Interviewer: The target is a HIT family protein from Xanthomonadaceae.

Its sequence: MNFQLDPRLDADTRLIAQWPLSELRLMDDAQYPWLILVPRIPGARELIDLGDAERAQLQQEIDAAAHLLRQAFSPDKLNIAALGNVVEQLHVHIIARFRSDAAWPRPVWGVHPVKPRSQDELATFQARLMPHLPSFATEKPA

The starting minibinder: SDVEYTAEEVKEYLRKKGFSKYTDKPLTKEDLIELADIATKVDDKELRFFIVALIYLHYNPGKKIRKR

A model of the two together, with the target as the first chain:
């Protein structure tokens, strides 16, 4: 069984990096710095579908995405959630939140319509984010 | 109306713009930081797109670049 990204995730997000377990993707909503991790595990729907090594690796990647957002944006809070009622494929949201952001203090879902980035807004955001990406795949064993 | 670029098309564009230092070798962390800094400072939106595309290809080997 091959990993296949859900078409709605493919349509609504942009690939940022291939991490050891997950695709790191950016939600196409200019209102929030909003990352999504999609573990490349065929058929995974829930966190408990993962084996022990997969869960440990996913947690390391969640931590890395959280640190990435903190370094790049200095948010007031992070929100971390897995919500699968529409897109049932397992994916984890990591969102930088500000007391001044468009939805504060509510979760970002259901508050405002999505505001897609222009091509140049996307490039500018990526240029701000990408220098903070960790080097997972470039480290060699001792 | 999406346009896709291969890694070689991205590199060729950037070679013509004077970025040969970065296109013909593996990128170091220092190179990535330099490229990102340049991308934030240039006024040329097309150049910014291709610089970011080169950084993207470092993190996503074997992918194509989509411009919407």
């Amino acid at each position: 069984m091959n990993f296949q990204l859900d078409p709605r995730l493919d349509a609504d997000t942009r690939l940022i990096a291939q991490w050891p377990l997950s695709e790191l993707r950016l939600m196409d909503d200019a209102q929030y710095p909003w990352l999504i991790l999609v573990p490349r595990i065929p058929g995974a729907r829930e966190l408990i579908d993962l084996g022990d090594a997969e869960r440990a690796q996913l947690q390391q990647e969640i931590d890395a995405a959280a640190h990435l957002l903190r370094q790049a944006f200095s948010p007031d809070k992070l929100n971390i959630a897995a919500l699968g009622n529409v897109v049932e494929q397992l994916h984890v949201h990591i969102i930088a939140r500000f007391r001044s952001d468009a939805a504060w203090p509510r979760p970002v879902w259901g508050v405002h319509p999505v505001k897609p980035r222009s091509q140049d807004e996307l490039a500018t955001f990526q240029a701000r984010l990408m220098p903070h990406l960790p080097s997972f795949a470039t480290e060699k064993p001792a | 109306s999406d346009v896709e670029y291969t890694a070689e098309e991205v590199k060729e564009y950037l070679r013509k713009k004077g970025f040969s230092k970065y296109t013909d070798k593996p990128l170091t962390k220092e190179d990535l930081i330099e490229l990102a800094d340049i991308a934030t400072k240039v006024d040329d939106k097309e150049l910014r797109f291709f610089i970011v595309a080169l950084i993207y290809l470092h993190y996503n080997p074997g992918k194509k670049i989509r411009k919407r």

Designer: Every structure and effect discussed here comes from a structural model, so each is a plausible prediction that no measurement has confirmed.

Interviewer: The first step changes the binder's Ala36 to Gln and Tyr59 to Trp. What happens?

Designer: It is predicted to bind much worse, with no reliable pose. Ala36 originally rests against the target's Pro131, while Tyr59 meets its Ala17 and Leu133. Both replacements are larger, so crowding is possible at either site.

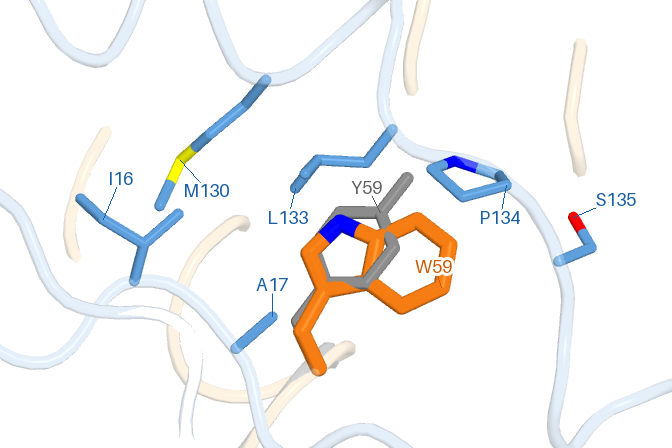
Tyr59 to Trp near the target's Ala17 and Leu133, with the old side chain gray, the new one orange and target residues blue. The close-ups each come from a single predicted structure, whose polar contacts are dashed; the text counts only contacts that most of the models share.

Interviewer: What about Arg48 to Lys with Asn60 to Val?

Designer: The calculation strongly disfavors them and cannot place the binder confidently. Lysine keeps the charge Arg48 uses to pair with the target's Asp120, though not its shape. Valine cannot make the side-chain hydrogen bonds that link Asn60 to the target's backbone at Ile16 and Gln18.

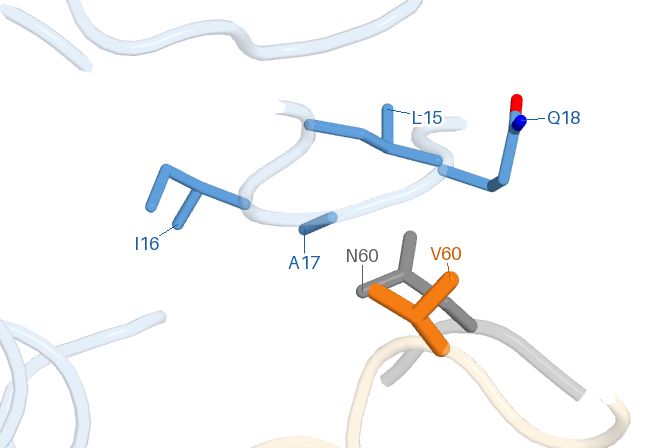
Asn60 to Val, with target residues Leu15 through Gln18.

Interviewer: And Asn60 to Lys with Arg66 to Lys?

Designer: This is a far poorer predicted binder. The pose shifts, and Lys60 reaches the target's Glu139 and Lys140 instead of the Ile16 region. Position 66 loses a faint contact with the target's Gln119.

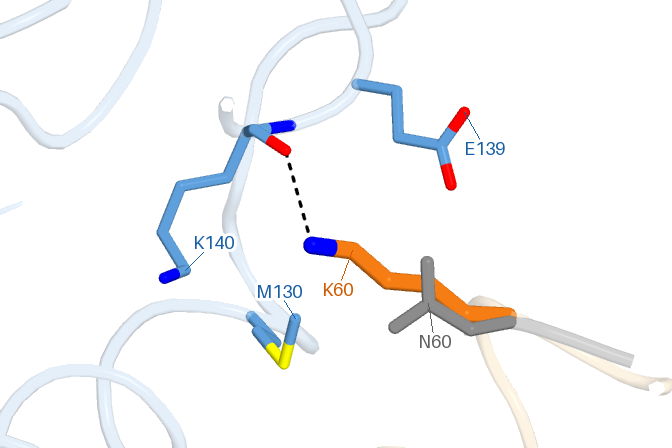
Asn60 to Lys, with the target's Met130, Glu139 and Lys140.

Interviewer: Suppose Asn60 goes to Glu, and Lys67 to Glu.

Designer: The modelled interface deteriorates sharply. The binder shifts, Glu60 only grazes the target's Lys140, and position 67 leaves its Gln119. Neither charge at position 60 preserves asparagine's bonds, perhaps because they need a short amide that both donates and accepts.

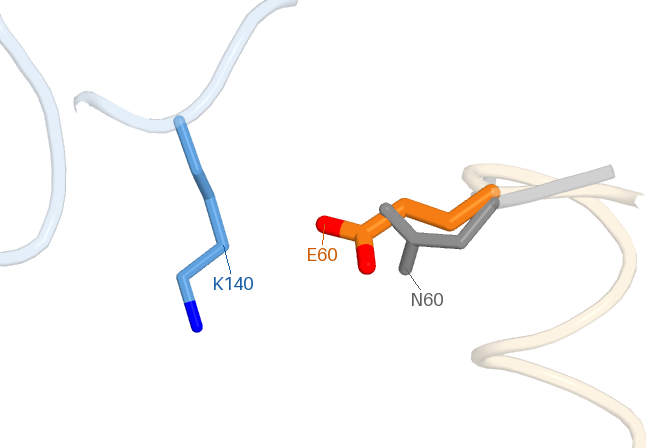
Asn60 to Glu, with the target's Lys140.

Interviewer: How do Val52 to Tyr and Arg66 to Thr fare?

Designer: They are heavily disfavored, leaving no dependable pose. Val52, on the binder's fourth helix, fits against the target's Ala123 and Gln126, where an aromatic ring may lack room. Arg66 has little contact to lose, though its part isn't isolated.

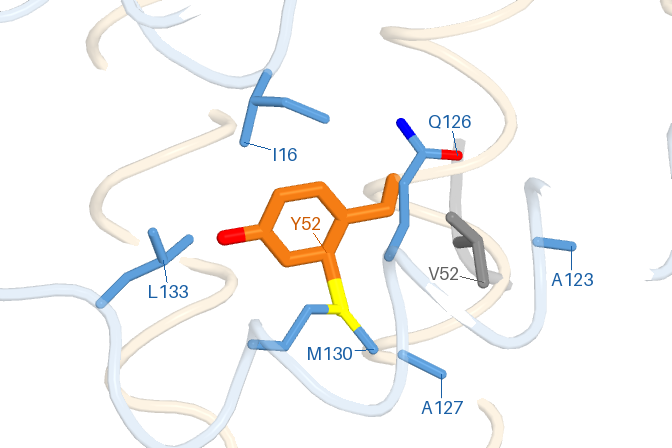
Val52 to Tyr, with the target's Ala123, Gln126 and Met130.

Interviewer: Next come Tyr56 to Val and Tyr59 to Ile.

Designer: That design is predicted to bind worse. Tyr56 spans the target's Leu15 and Met130, whereas valine just brushes Gln126 and Met130. Ile59 keeps the target's Ala17 and gains Met130, but loses Leu133 and a backbone hydrogen bond with Gln18. The smaller side chains probably cover this hydrophobic patch less well.

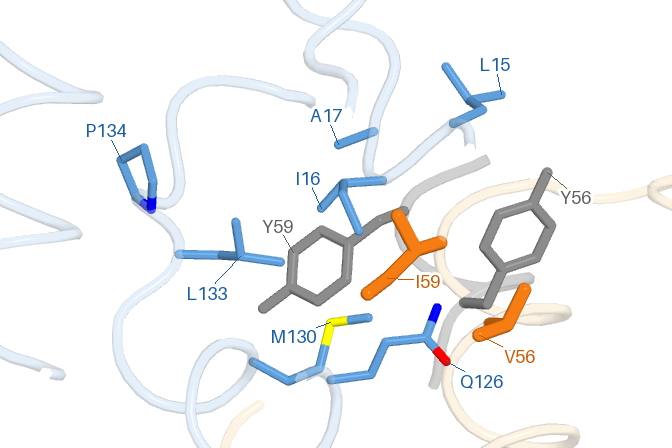
Tyr56 to Val and Tyr59 to Ile, with the target's Leu15, Ala17, Met130 and Leu133.

Interviewer: What of Thr40 to Asp with Tyr56 to Leu?

Designer: The modelled interface deteriorates. Position 40 trades the target's Ala127 for a salt bridge with Arg128, and Leu56 moves from its Leu15 and Met130 to Ala123, Gln126 and Ala127. The shifted binder loses the bridge from Arg48 to the target's Asp120, so one ion pair comes at the cost of another.

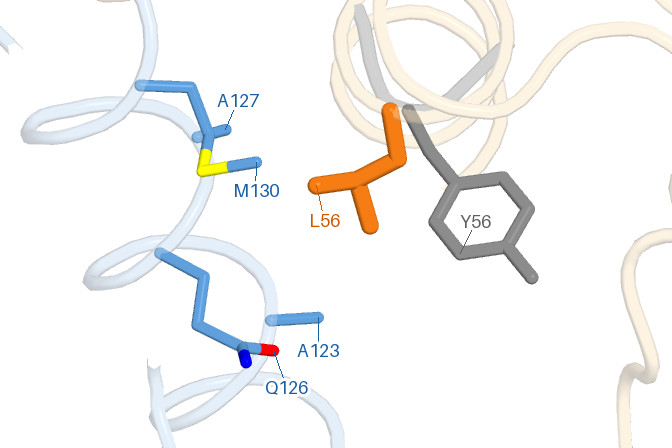
Tyr56 to Leu, with the target's Ala123, Gln126, Ala127 and Met130.

Interviewer: And Lys45 to Leu together with Asn60 to His?

Designer: Predicted binding is much worse, and the placement is uncertain. Leucine removes a positive charge beside the target's Asp120. Histidine can form hydrogen bonds, but its ring may not fit the target's backbone as asparagine does.

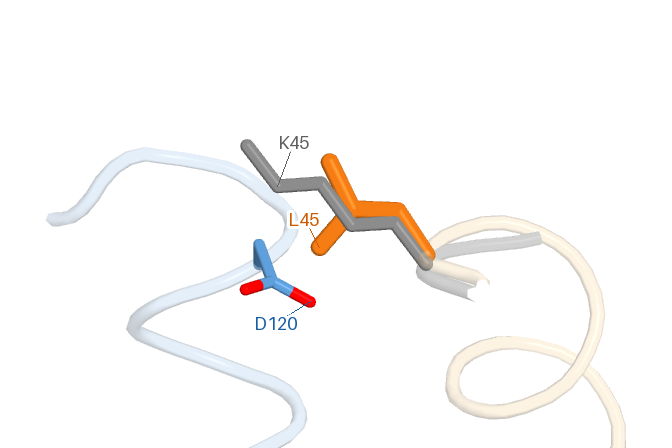
Lys45 to Leu, with the target's Asp120.

Interviewer: What comes of Val3 to Ile and Thr40 to Ala?

Designer: They give a much poorer predicted binder. Position 3 has no lasting target contact either way, while position 40, in the third helix, loses the target's Ala127. The pose shifts and Tyr59 leaves the target's Ala17 and Gln18. The small local changes don't readily explain so large an effect.

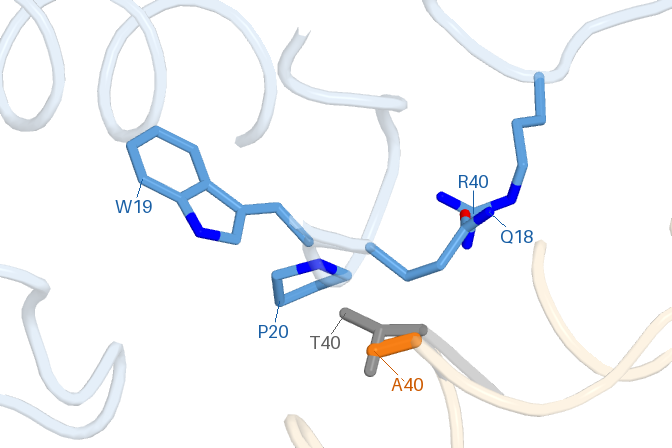
Thr40 to Ala, with the target's Gln18, Trp19, Pro20 and Arg40.

Interviewer: Take Phe49 to Leu and Lys67 to Gly.

Designer: The calculation strongly disfavors the pair and finds no trustworthy arrangement. Both original residues lean on the target's Gln119. Leucine offers less surface, and glycine may loosen the binder's tail.

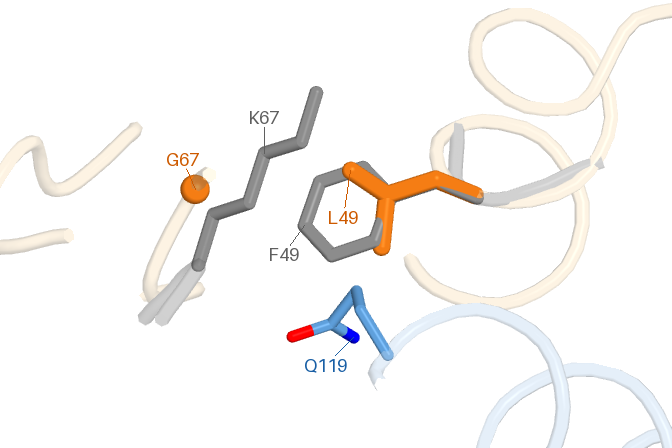
Phe49 to Leu and Lys67 to Gly, with the target's Gln119.

Interviewer: What if Lys45 and Arg48 both go to Tyr?

Designer: The variant is predicted to bind far worse, without a settled pose. Both positive charges facing the target's Asp120 disappear, and neutral rings cannot replace a salt bridge.

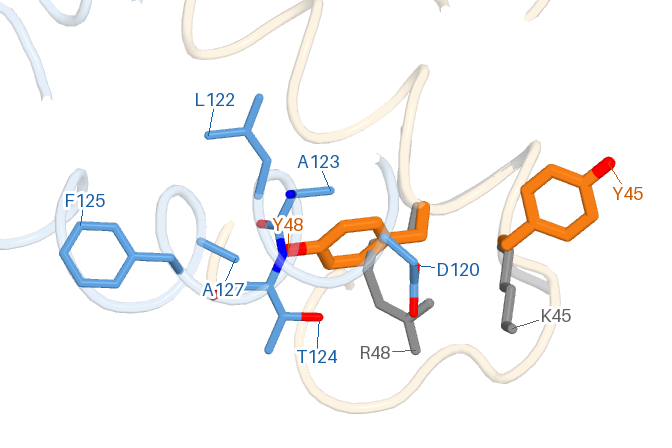
Lys45 to Tyr and Arg48 to Tyr, with the target's Asp120, Ala123 and Thr124.

Interviewer: And Ile55 to Lys with Arg68 to Lys?

Designer: The modelled interface deteriorates badly, and no pose is convincing. Ile55 lies against the target's Met130, a greasy neighbor unlikely to suit a charge. Arg68 touches its Arg14 despite their like charges, and hydrogen-bonds to Gln119 through its own backbone. Either mutation could be responsible.

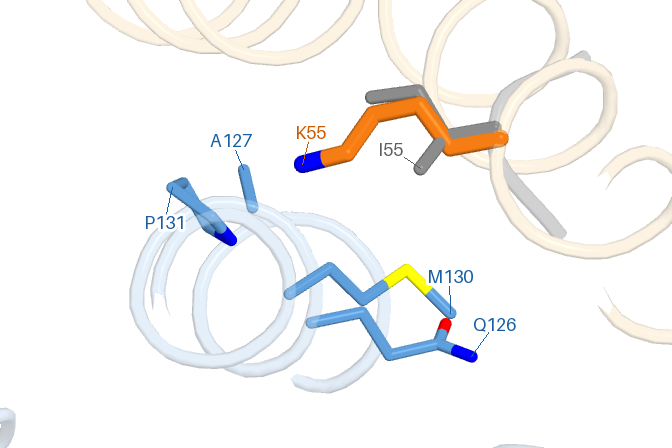
Ile55 to Lys, with the target's Ala127, Met130 and Pro131.

Interviewer: How about Thr40 to Tyr and Arg68 to Glu?

Designer: They are strongly disfavored, and the binder adopts a different pose. Tyr40 leaves the target's Ala127 and only skims Thr124 and Arg128. Glutamate might seem a natural partner for the target's Arg14, yet Glu68 makes no sustained contact.

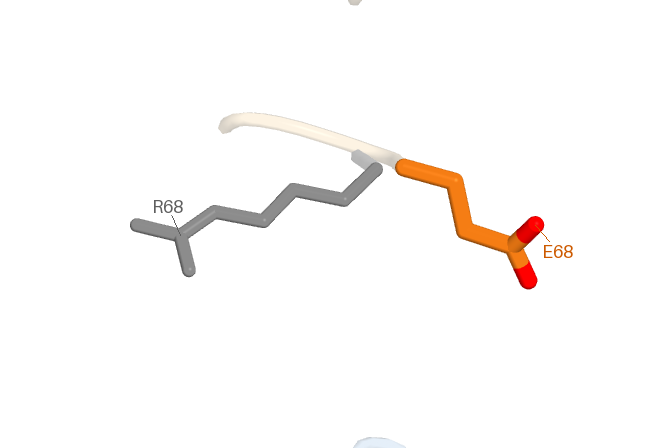
Arg68 to Glu, with no target residue near enough to draw.

Interviewer: Now Phe19 to Leu and Leu54 to Phe.

Designer: This is predicted to bind better and becomes the best design so far, so both mutations carry forward. Neither position, in the second and fourth helices, steadily touches the target before or after. Val52 gains the target's Met130 while Tyr56 loses it, Tyr59 loses its backbone bond to Gln18, and Lys63 leaves Leu15. These contacts don't explain the gain, which may come from repacking within the binder.

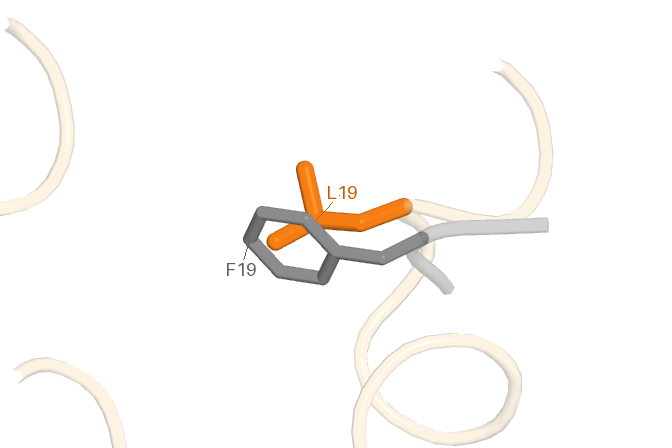
Phe19 to Leu, with no target residue near enough to draw.

Interviewer: On that design, what do Lys29 to His and Phe49 to Tyr do?

Designer: They make a far poorer predicted binder, with no secure pose. Lys29 only grazes the target's Pro131 and Leu133, and Phe49 meets its Gln119. Tyrosine's added hydroxyl might be awkward there, but the cause is unclear.

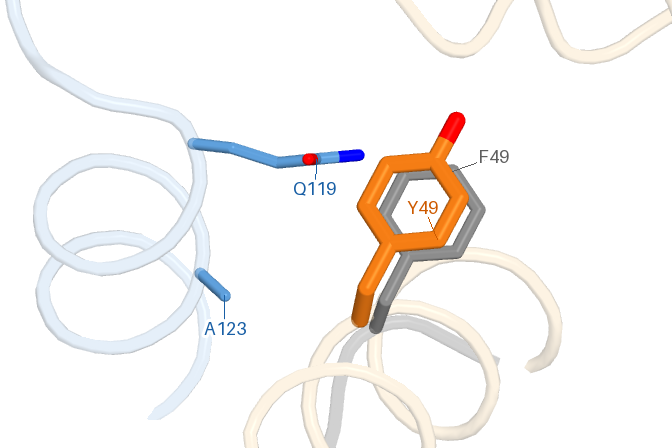
Phe49 to Tyr, with the target's Gln119 and Ala123.

Interviewer: And Ala39 to Phe with Arg68 to Ile?

Designer: Predicted binding is much worse, again with uncertain placement. Ala39 lightly touches the target's Ala127, where a ring could crowd the helices. Arg68 bonds to the target's Gln119 through its backbone, which a branched isoleucine might reposition.

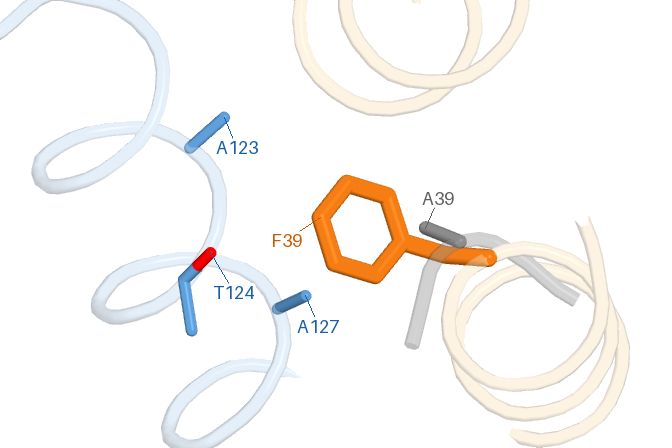
Ala39 to Phe, with the target's Ala123, Thr124 and Ala127.

Interviewer: What about Leu32 to Ile and Ile65 to Tyr?

Designer: The modelled interface improves, making this the best design so far, and both mutations stay. Neither original residue has a steady target contact. Ile32 now brushes the target's Met130 and Pro131, while Tyr65 lies against its Arg14 and hydrogen-bonds to Arg14 and Gln126.

Thr40 loses the target's Ala127, but the binder's tail engages more fully. Arg66 bonds through its backbone to the target's Arg14, and Arg68 gains a salt bridge with Asp28 and a bond to the backbone of Arg117. Tyrosine's ring and hydroxyl plausibly anchor the tail, though Ile32 may contribute.

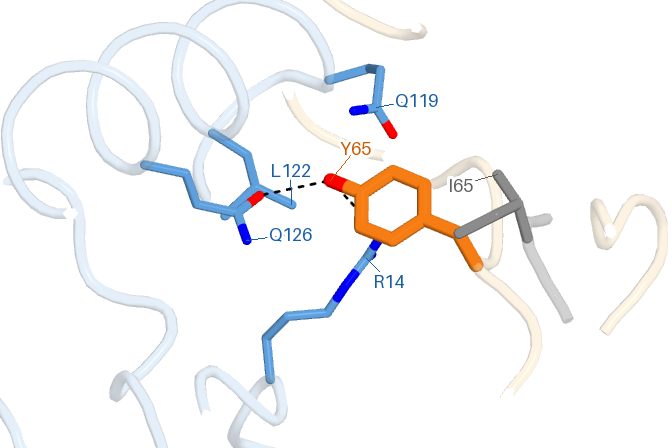
Ile65 to Tyr, with the target's Arg14, Gln119, Leu122 and Gln126.

Interviewer: And Ile55 to Leu with Tyr56 to Phe?

Designer: Predicted binding is about the same, so neither is kept. Position 55 still meets the target's Met130, and position 56 its Leu15. Hydrophobic bulk seems to matter more here than branching or the hydroxyl.

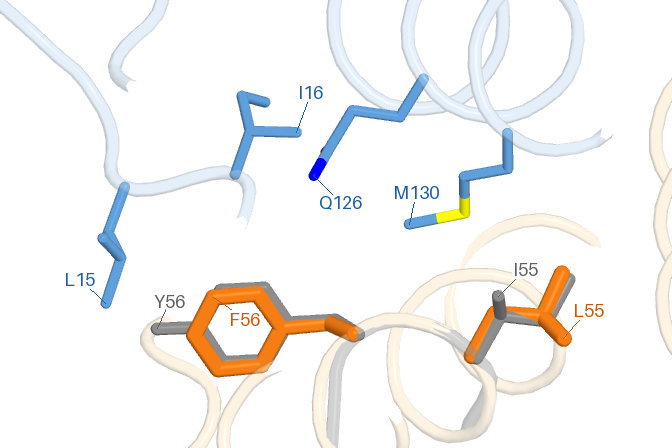
Ile55 to Leu and Tyr56 to Phe, with the target's Leu15 and Met130.

Interviewer: Which design is best overall?

Designer: The one carrying Phe19 to Leu, Leu32 to Ile, Leu54 to Phe and Ile65 to Tyr. It is predicted to bind far better than the start, with a confidently modelled interface.

Its sequence: SDVEYTAEEVKEYLRKKGLSKYTDKPLTKEDIIELADIATKVDDKELRFFIVAFIYLHYNPGKKYRKR

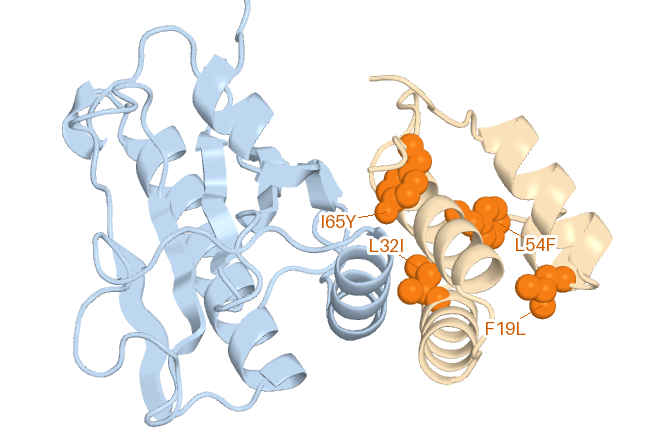
The final complex, with the target pale blue, the binder pale orange and side chains that differ from the start as orange spheres.

Interviewer: So what does this target want from a binder?

Designer: The predictions favor a hydrophobic helix face with polar anchors at both ends. That means small Ala36 against the target's Pro131, compact Val52 against its helix from Ala123 to Met130, and isoleucine or leucine at 55 beside Met130. Aromatic rings at binder positions 49, 56 and 59 cover the target's Gln119, Leu15, and Ala17 with Leu133, respectively.

At one end, they favor positive Lys45 and Arg48 facing the target's Asp120. At the other, they favor Asn60 bonding to the target's backbone at Ile16 and Gln18, followed by a tail with Tyr65 at the target's Arg14 and Gln126, Lys67 at its Gln119, and Arg68 at its Asp28.

They disfavor designs that replace Asn60 or Arg68, remove the charges near the target's Asp120, add bulk at binder positions 36, 39 or 52, put a charge at 55, or lose the ring at 56. Because every mutation comes paired with another, each single-position preference remains an inference.